Student: The site I want to understand mixes things that are awkward to satisfy together. Aromatic rings and prolines offer greasy surface, acidic side chains crowd around them, and a strand edge exposes backbone that wants hydrogen-bond partners. How does an antibody cover all that? The target is a VWFA domain-containing protein from Branchiostoma floridae, and the binder is an antibody Fv.
Target sequence: MRADMVFITDGSASIGTFNFEEIKKFMRQLVDGLTVSLTSFRVGAMQFAYENREEFGLEDNYNNAGVDAAICAIPYMDGPGTYTGEAIMFAKDYMFGKVTTFY
Starting heavy and light chains: VH: EVKLVESGGGLVQPGGSLKLSCATSGFTFSKDNMYWVRQNSEKRLEWVAFIDPEGKYTFYADIVKGRFTISRDNAKNTLYLQMSRLKSEDTAMYYCTRGTFQRYGKGGRLNVMGDWGQGTLVTVSA VL: DIQMTQTTSSLSASLGDRVTISCRASQDIHKYLNWYQQKPDGTVKLLIFYASRLQSGVPSRFSGSGSGTDYSLTISNLEQEDIATYFCQQSLKMPLTFGGGTKLEIL

In silico complex, binder last:
């Protein structure tokens, strides 16, 4: 089975450091259940608040270990604003592939 | 042509108040984040405040929190900075900056201070 | 807060030279680093964003590089109009913070 998955994470200050790290743990658990490769599941991630950040793209990592390390390395924005709709459009228009939103 | 024109600076005594304005034109003001940045006499740049397009989210440097209020009037394409309880260390050139979105390559759709006004001088002196 | 350090406060060079201005962050800023030019008249202009991306309208003789904590701005084929003070600024997180500036003078 082949699929593209993009995590869209809320990086606003209202989330808080503890919850942001819990979200990253959840993302890692979800990916652990997949077979990541350029020919099976490709995984990307973004973070949003007052801007949209590509944390890593669908072609940046070739296996589960690469994606796991990339998720761990995501630096929390802790910034103003929360614009979920614009984040979804950014993922659709620029990240390509299927979109998964986490709350 | 993008224009940002600050006004309202001047000489004020410690403890006083001033309201700065930034008149804008040449872009859709209501779609952009806006910032205030100041430059002191030692030429150091310091971010002061942030406001989102709708004025719903504001963010301040700790040293001005509680004393300064950023606001915007989207009908007038104008950004404001209300300053109160002014101190000598608030003496600076105050710049209005437009938060522009840079199109993605690697790094995302980032908000940067893409356009700056020429500044308005605030002097706080006894 | 993230401290940004530009250890060279003043730099002299000749027309046509290649100059490099350094900037160091107190922690990894993941390439969220911008460069600004301030002309002697006080006007400020964005040059580089995301460490290496050239702002529209900026001459290609400007380039940026770096990662982690160490970043640099390079100006090749120096021209008279490049007389200015150059500031780095981190955009990883608020408060947004600037380096102290590097003043470039032409001999």
């Amino acid at each position: 089975m082949r699929a593209d998955m993009v995590f869209i994470t809320d990086g606003s200050a209202s989330i808080g450091t503890f919850n942001f790290e819990e979200i990253k743990k959840f993302m890692r658990q979800l990916v652990d259940g997949l077979t990541v490769s350029l020919t099976s599941f490709r995984v990307g991630a973004m973070q949003f608040a007052y801007e949209n950040r590509e944390e890593f793209g669908l072609e940046d990592n070739y296996n589960n270990a690469g994606v796991d390390a990339a998720i761990c390395a995501i630096p929390y924005m802790d910034g103003p604003g929360t614009y979920t709709g614009e984040a979804i459009m950014f993922a659709k228009d620029y990240m390509f592939g299927k979109v998964t939103t986490f709350y | 042509e993008v224009k940002l024109v600050e006004s309202g600076g001047g000489l004020v005594q410690p403890g006083g108040s001033l309201k700065l304005s930034c008149a804008t034109s040449g872009f859709t003001f209501s779609k952009d984040n806006m910032y205030w940045v100041r430059q002191n006499s030692e030429k150091r740049l310091e971010w002061v405040a942030f406001i989102d397009p709708e004025g719903k989210y504001t963010f301040y440097a700790d040293i001005v929190k509680g004393r300064f209020t950023i606001s915007r009037d989207n009908a007038k394409n104008t950004l404001y900075l209300q300053m109160s309880r002014l101190k000598s260390e608030d003496t600076a050139m105050y710049y209005c900056t437009r938060g522009t979105f840079q199109r993605y390559g690697k790094g995302g759709r980032l908000n940067v201070m893409g356009d700056w006004g020429q500044g308005t001088l605030v002097t706080v002196s006894a | 807060d993230i401290q940004m350090t530009q250890t060279t406060s003043s730099l002299s060079a000749s027309l046509g030279d290649r100059v490099t201005i350094s900037c160091r962050a107190s922690q990894d800023i993941h390439k969220y680093l911008n460069w600004y030019q301030q002309k002697p008249d006080g006007t400020v202009k964005l040059l580089i964003f995301y460490a290496s991306r050239l702002q529209s309208g900026v001459p290609s003789r400007f380039s940026g590089s770096g990662s982690g904590t160490d970043y640099s701005l390079t100006i090749s084929n120096l021209e008279q109009e490049d007389i200015a003070t150059y500031f780095c600024q981190q955009s990883l997180k608020m408060p947004l913070t600037f380096g102290g500036g590097t003043k470039l003078e032409i001999l």

Tutor: Keep one caution in mind: every structure and every outcome we discuss is a model's prediction, and nothing here has been measured. Residues are numbered sequentially along each chain. On the target, the greasy patches include Tyr50, Pro75, Pro80, Tyr83, Phe90 and Tyr94. The acids include Glu51, Glu54, Glu86 and Asp93, and the strand runs from Asn52 to Glu55. At the start, heavy-chain Phe50 and Phe59 sit against target Pro80, the long CDR-H3 loop runs along the strand and helix, and the light chain covers target Arg53 and Pro75.

Student: The first trial pairs heavy-chain Y104L, in CDR-H3, with light-chain L96Y, in CDR-L3. Could the pair boost binding to the target?

Tutor: No, it is predicted to reduce binding, and by a large margin, so the baseline stays as it was. Heavy-chain Tyr104 only grazes target Glu54 beforehand, and light-chain Leu96 only grazes target Tyr50. The double mutant has no dependable modelled pose, so there are no new contacts to read. Leucine's lack of a ring and hydroxyl may matter, but the two mutations can't be separated.

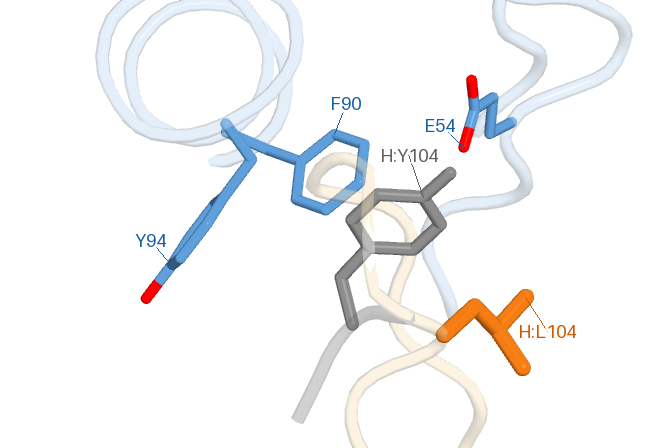
Close-up of heavy-chain Y104L laid onto the earlier design's pose, with the old side chain in gray, the new one in orange, and target Glu54, Phe90 and Tyr94 in blue. The close-ups each come from a single predicted structure, whose polar contacts are dashed; a bond that most other predictions lack is treated as absent in the text.

Student: Next is heavy-chain F59Y, alone, in CDR-H2. Would this variant be a stronger or a weaker candidate for binding the target?

Tutor: Stronger, it seems: the predicted gain is plain, and F59Y joins the baseline. The residue lies against target Pro80 before and after, so its own listed contact doesn't explain the gain. The other changes are in CDR-H3, where heavy-chain Tyr104 now rests on target Arg53, while Lys106 forms a backbone hydrogen bond to target Glu54 and a salt bridge with target Glu59. Tyrosine keeps the ring and adds a polar hydroxyl, which may suit this mixed surface better.

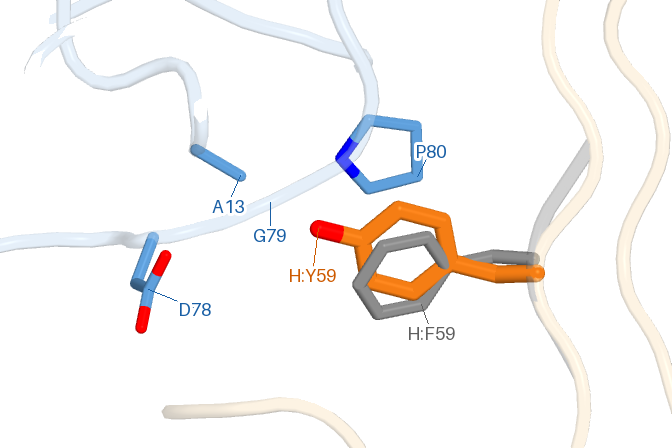
Close-up of heavy-chain F59Y with target Ala13, Asp78, Gly79 and Pro80.

Student: Judge the trial that joins heavy-chain K106Y, in CDR-H3, to light-chain S91D, in CDR-L3: does binding to the target drop?

Tutor: Yes, the prediction is a large drop, and the baseline is kept. Before the change, heavy-chain Lys106 has its salt bridge with target Glu59, its backbone bond to target Glu54, and contact with target Tyr94. Light-chain Ser91 uses its backbone to hydrogen-bond target Arg53. The variant gives no trustworthy pose. Tyrosine carries no positive charge, so it can't replace the salt bridge, which may be part of the trouble. How much S91D contributes is unknown.

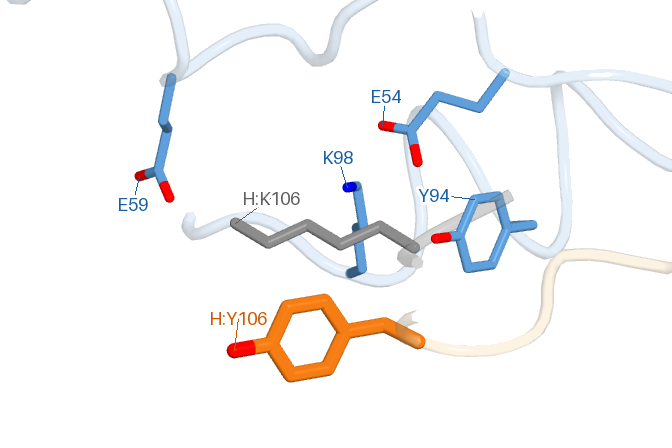
Close-up of heavy-chain K106Y with target Glu54, Glu59, Tyr94 and Lys98.

Student: Characterise the binding outcome of heavy-chain K56P, a single mutation in CDR-H2.

Tutor: Unchanged binding, as far as the prediction can tell, so the baseline isn't replaced. Lysine at 56 has only a fleeting contact with target Tyr83, whereas proline settles against that ring. Proline's greasy surface suits an aromatic neighbour, but the lysine's charge is lost, and the two effects may roughly cancel.

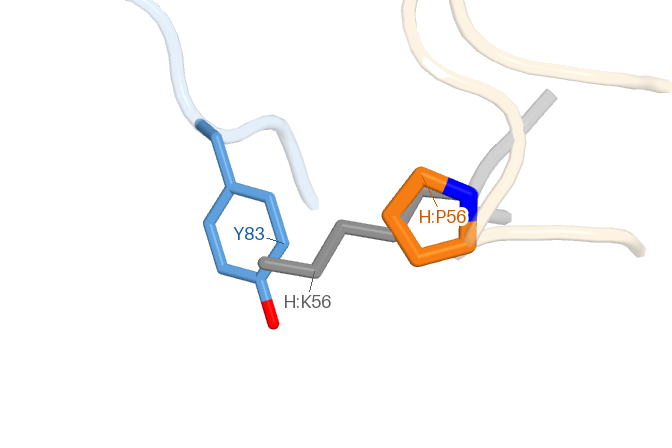
Close-up of heavy-chain K56P with target Tyr83.

Student: Now heavy-chain Y104F together with light-chain S91E. My colleague thinks this variant binds the target more poorly than the baseline. Is that true?

Tutor: Yes, the prediction sides with your colleague, and the deficit is large. The baseline stands. In it, heavy-chain Tyr104 rests on target Arg53 and its side chain hydrogen-bonds to the backbone of target Glu54, while light-chain Ser91 keeps its backbone bond to target Arg53. The variant's pose is too uncertain to interpret. Phenylalanine keeps the ring but has no hydroxyl to make that side-chain bond, a plausible cost, though S91E could equally be responsible.

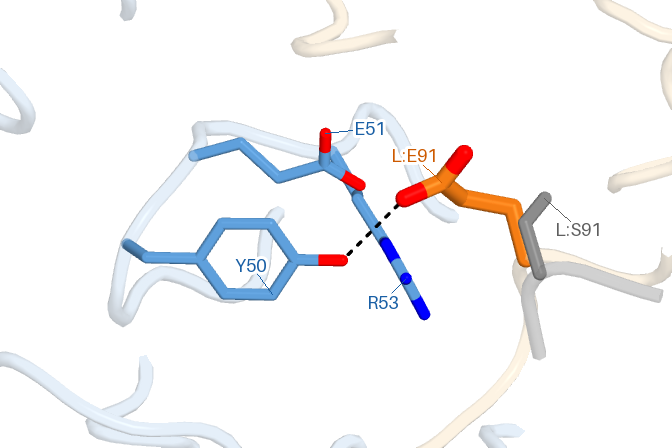
Close-up of light-chain S91E with target Tyr50, Glu51 and Arg53.

Student: Heavy-chain E54K reverses a charge in CDR-H2. Could it boost binding?

Tutor: No, it is expected to weaken binding, again by a lot, and the baseline remains. Heavy-chain Glu54 makes only a marginal contact with target Tyr83, and Lys54 holds no lasting one. Its neighbours Asp52 and Tyr57 actually gain contact with target Tyr83, Asp52 through a hydrogen bond as well. In CDR-H3, however, Tyr104 leaves target Arg53, and Lys106 loses both its backbone bond to target Glu54 and its salt bridge with target Glu59. The reversed charge may disturb the interface indirectly, but the contacts don't show how.

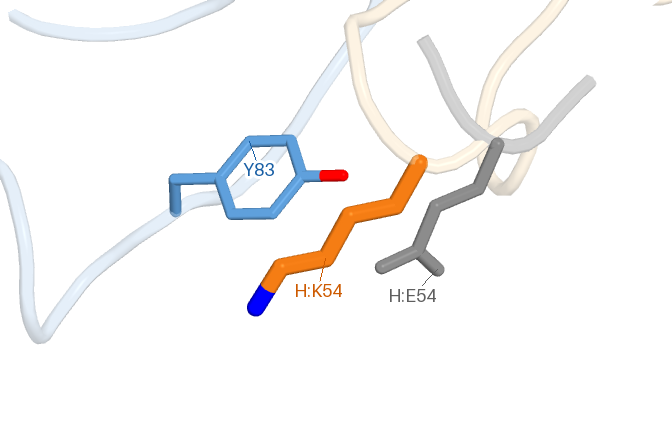
Close-up of heavy-chain E54K with target Tyr83.

Student: The next trial combines heavy-chain Y35M, in CDR-H1, with heavy-chain F101V, in CDR-H3. Is the variant a stronger or a weaker candidate?

Tutor: Weaker, it seems, and far weaker by prediction, so nothing is carried forward. Heavy-chain Tyr35 makes slight contact with target Tyr50, and Phe101 lies against target Glu51. The model offers no reliable pose for the replacements. Both mutations trade an aromatic ring for an aliphatic chain, which may cost contact surface, but this trial can't say which loss matters more.

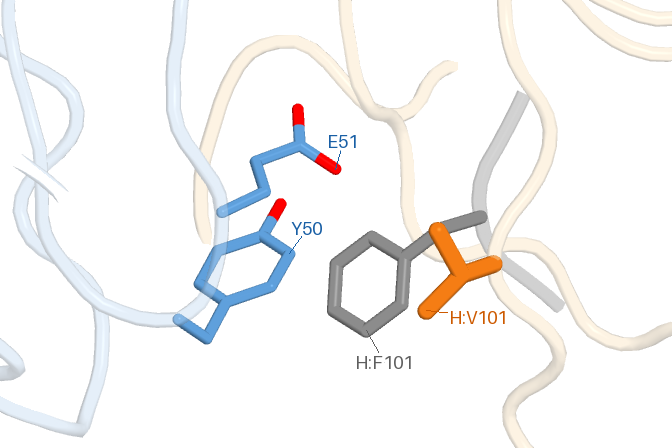
Close-up of heavy-chain F101V with target Tyr50 and Glu51.

Student: Judge heavy-chain P53I, in CDR-H2, made together with light-chain S91T: does binding drop?

Tutor: No, it is predicted to climb, by a plain margin, and both mutations enter the baseline. Heavy-chain Pro53 has no stable target contact, while Ile53 just reaches target Tyr83. Light-chain Thr91 preserves serine's backbone bond to target Arg53. Isoleucine's larger greasy side chain may help near that ring, but the contact changes are too small to explain the gain or divide the credit.

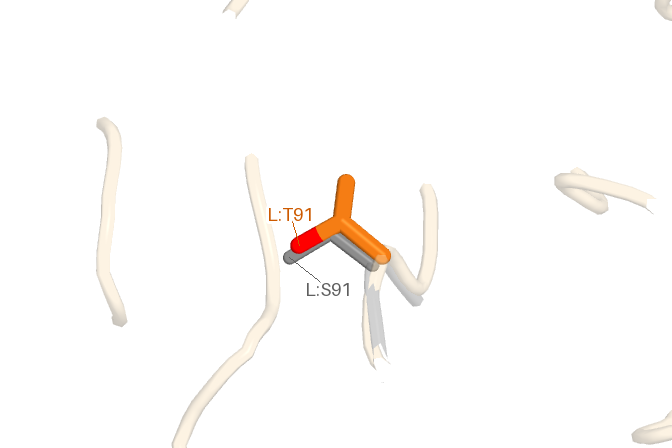
Close-up of light-chain S91T, with no target residue close enough to be drawn.

Student: Characterise the binding outcome of heavy-chain R103L, in CDR-H3, with light-chain L96A, in CDR-L3.

Tutor: Improved binding, with a large predicted gain, and both mutations are carried forward. Neither new side chain holds a steady target contact; nor did heavy-chain Arg103, while light-chain Leu96 only skimmed target Tyr50. The gains are elsewhere: heavy-chain Asp52 and Tyr57 now meet target Tyr83, and Phe101 meets target Glu51. There are losses too, including the hydrogen bonds from heavy-chain Tyr104 and Lys106 to target Glu54, and Leu110's contact with target Glu51. Removing a charge and trimming a side chain may let the loops settle differently, but that is a guess, and the pair shares the credit.

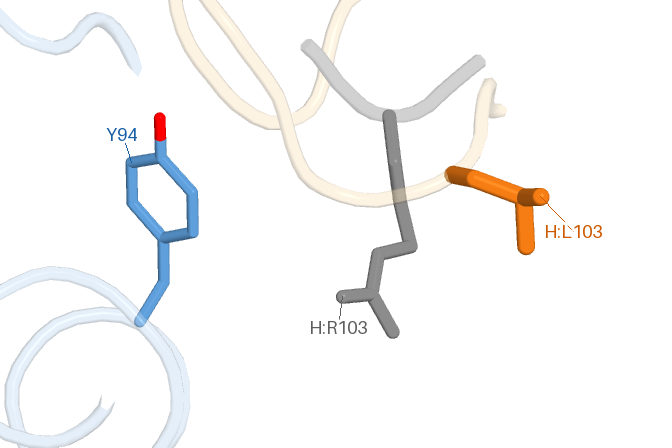
Close-up of heavy-chain R103L with target Tyr94.

Student: Heavy-chain F101P comes next, by itself. Is it true, as my colleague thinks, that it binds more poorly than the baseline?

Tutor: Yes, your colleague's view matches the prediction, with a large loss, so the baseline holds. Phe101 rests on target Glu51, and Pro101 finds no lasting partner. Heavy-chain Tyr104 also loses its contacts with target Phe90 and Asp93, and Gly107 its backbone pairing with target Glu54. Proline is smaller and has no aromatic ring, so it probably can't fill phenylalanine's place.

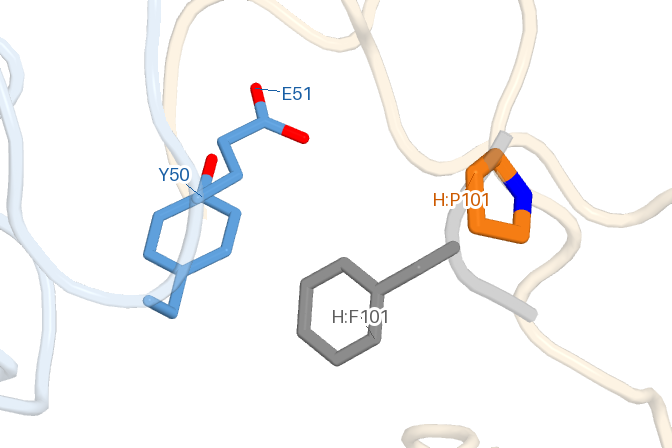
Close-up of heavy-chain F101P with target Tyr50 and Glu51.

Student: Could heavy-chain N111D, in CDR-H3, plus light-chain L92V, in CDR-L3, boost binding?

Tutor: No, the pair is predicted to reduce binding, and strongly, so the baseline is retained. Yet both residues keep their listed contacts: heavy-chain position 111 touches target Tyr50 and bonds through its backbone to target Glu51, while light-chain position 92 touches target Pro75 and bonds through its backbone to target Arg53. Elsewhere some contacts appear, but heavy-chain Arg109 loses target Asn52 and light-chain Met94 loses target Tyr50. A plausible culprit is the new negative charge beside target Glu51, though L92V is not cleared by this trial.

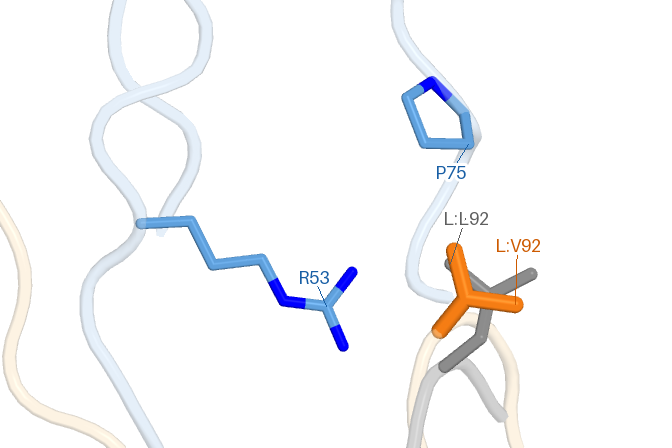
Close-up of light-chain L92V with target Arg53 and Pro75.

Student: Heavy-chain Y104K is tried alone. Stronger or weaker?

Tutor: Weaker, it seems, by a large predicted margin, and the baseline stays. In this baseline, Tyr104 sits among target Phe90, Asp93 and Tyr94. Lys104 keeps no steady contact, and the backbone bonds from heavy-chain Gly105 to target Tyr94 and from Gly107 to target Glu54 vanish too. Lysine has no aromatic ring to offer the target's rings, which probably outweighs any attraction to Asp93.

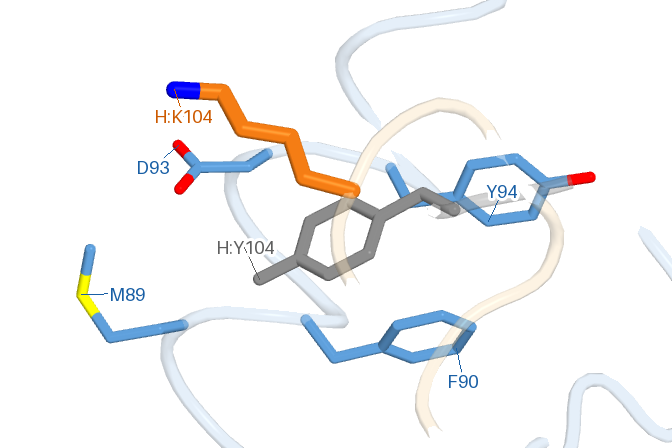
Close-up of heavy-chain Y104K with target Met89, Phe90, Asp93 and Tyr94.

Student: Judge light-chain L92I, also a single mutation: does binding drop?

Tutor: No, it is predicted to hold steady, and the baseline is unchanged. Both side chains rest on target Pro75, and the backbone bond to target Arg53 persists. Leucine and isoleucine are equally greasy and the same size, so the tie makes sense.

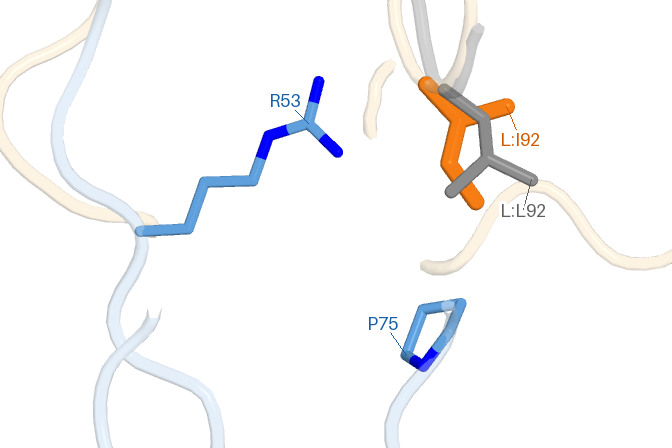
Close-up of light-chain L92I with target Arg53 and Pro75.

Student: Characterise the binding outcome of heavy-chain Y35D with heavy-chain Y104F.

Tutor: Impaired binding, with a large predicted loss, so neither mutation is kept. Asp35 lacks even Tyr35's slight contact with target Tyr50. Phe104 gives up the contacts with target Phe90, Asp93 and Tyr94, keeping only a backbone bond to Tyr94. Heavy-chain Leu103 and Leu110 pick up target Phe90 and Glu51, but Gly107 and Arg109 lose target Glu54 and Asn52. Replacing the ring at 35 with a charge may hurt, as may losing the hydroxyl at 104; the trial doesn't separate them.

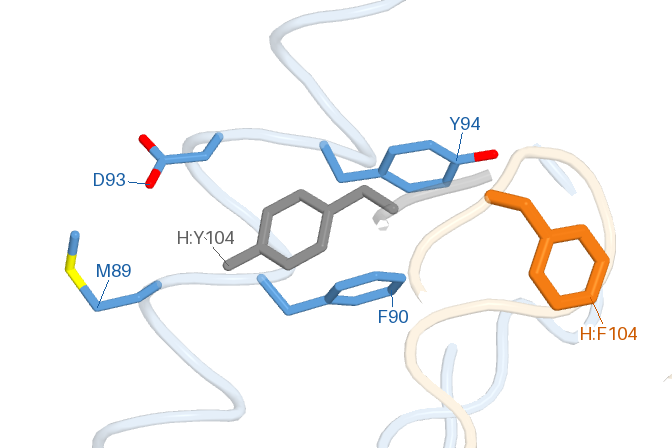
Close-up of heavy-chain Y104F with target Met89, Phe90, Asp93 and Tyr94.

Student: Then heavy-chain Y35W with heavy-chain Y104D. My colleague again expects poorer binding than the baseline. Your opinion?

Tutor: Your colleague is right, according to the prediction, and the loss is large. The baseline stays. The starting contacts are the same as in the previous trial, but this variant has no pose firm enough to read. Asp104 would bring a negative charge towards target Asp93 and remove the ring, a likely penalty. The effect of the bulkier Trp35 stays hidden.

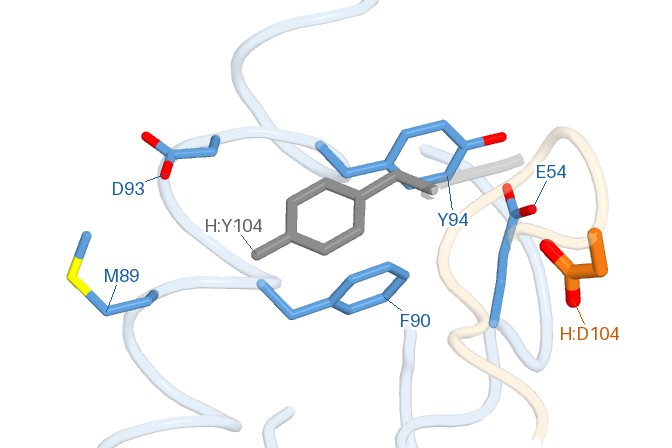
Close-up of heavy-chain Y104D laid onto the earlier design's pose, with target Glu54, Met89, Phe90, Asp93 and Tyr94.

Student: And light-chain T91I, alone: could it boost binding?

Tutor: No, the model expects it to impair binding, by a wide margin, and the baseline is kept. Ile91 retains the backbone bond to target Arg53, so that bond can't explain the loss. On the heavy chain, Phe101 leaves target Glu51 and Tyr104 leaves target Phe90 and Asp93, though Gly107 gains a backbone bond to target Tyr94. Isoleucine lacks threonine's hydroxyl, and that lost polarity may be what matters.

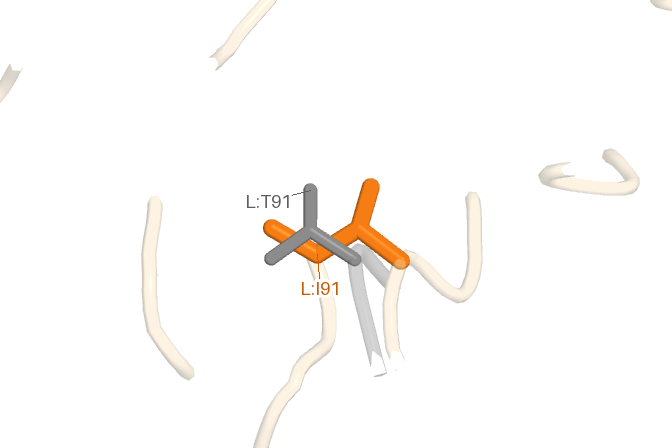
Close-up of light-chain T91I, with no target residue close enough to be drawn.

Student: Which design is best overall, then?

Tutor: The one carrying heavy-chain P53I, F59Y and R103L with light-chain S91T and L96A. It is predicted to be far better than the start, with a confidently modelled interface, though whether it really binds is unknown.
Final heavy and light chains: VH: EVKLVESGGGLVQPGGSLKLSCATSGFTFSKDNMYWVRQNSEKRLEWVAFIDIEGKYTYYADIVKGRFTISRDNAKNTLYLQMSRLKSEDTAMYYCTRGTFQLYGKGGRLNVMGDWGQGTLVTVSA VL: DIQMTQTTSSLSASLGDRVTISCRASQDIHKYLNWYQQKPDGTVKLLIFYASRLQSGVPSRFSGSGSGTDYSLTISNLEQEDIATYFCQQTLKMPATFGGGTKLEIL

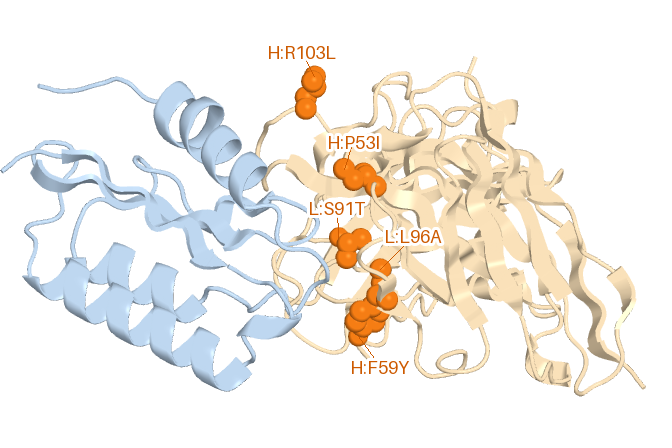
The whole final complex, target in pale blue and binder in pale orange, with the side chains that differ from the start as orange spheres.

Student: So what does this target want from a binder?

Tutor: The predictions favor aromatic side chains at the core of the heavy chain's contact. Position 104 wants tyrosine among target Phe90, Asp93 and Tyr94: lysine fails alone, and leucine, phenylalanine and aspartate fail in company. Position 101 wants phenylalanine against target Glu51, since proline fails alone and valine fails in a pair. At 59, beside target Pro80, tyrosine beats phenylalanine.

On the light chain, position 91 favors a small, uncharged side chain with a hydroxyl. Isoleucine fails alone, aspartate and glutamate fail in pairs, and threonine is part of a winning pair. Position 92 wants a greasy side chain on target Pro75, with leucine and isoleucine equivalent and valine unresolved.

Be wary of changing charge. Lysine in place of heavy-chain Glu54 is predicted to be costly on its own, and added acids at heavy-chain 104 and 111, near target acids, appear only in losing pairs. Heavy-chain Lys106 also looks worth keeping, on the evidence of one pair. Heavy-chain 56 tolerates proline, while Ile53, Leu103 and light-chain Ala96 are favored only as members of their pairs. Heavy-chain Tyr35 is best left alone for now, because its replacements were always tested alongside another risky mutation.

The broad lesson is to keep the rings that meet the target's rings and prolines, preserve the backbone bonds along its strand, and remember that keeping a contact doesn't guarantee keeping the predicted binding.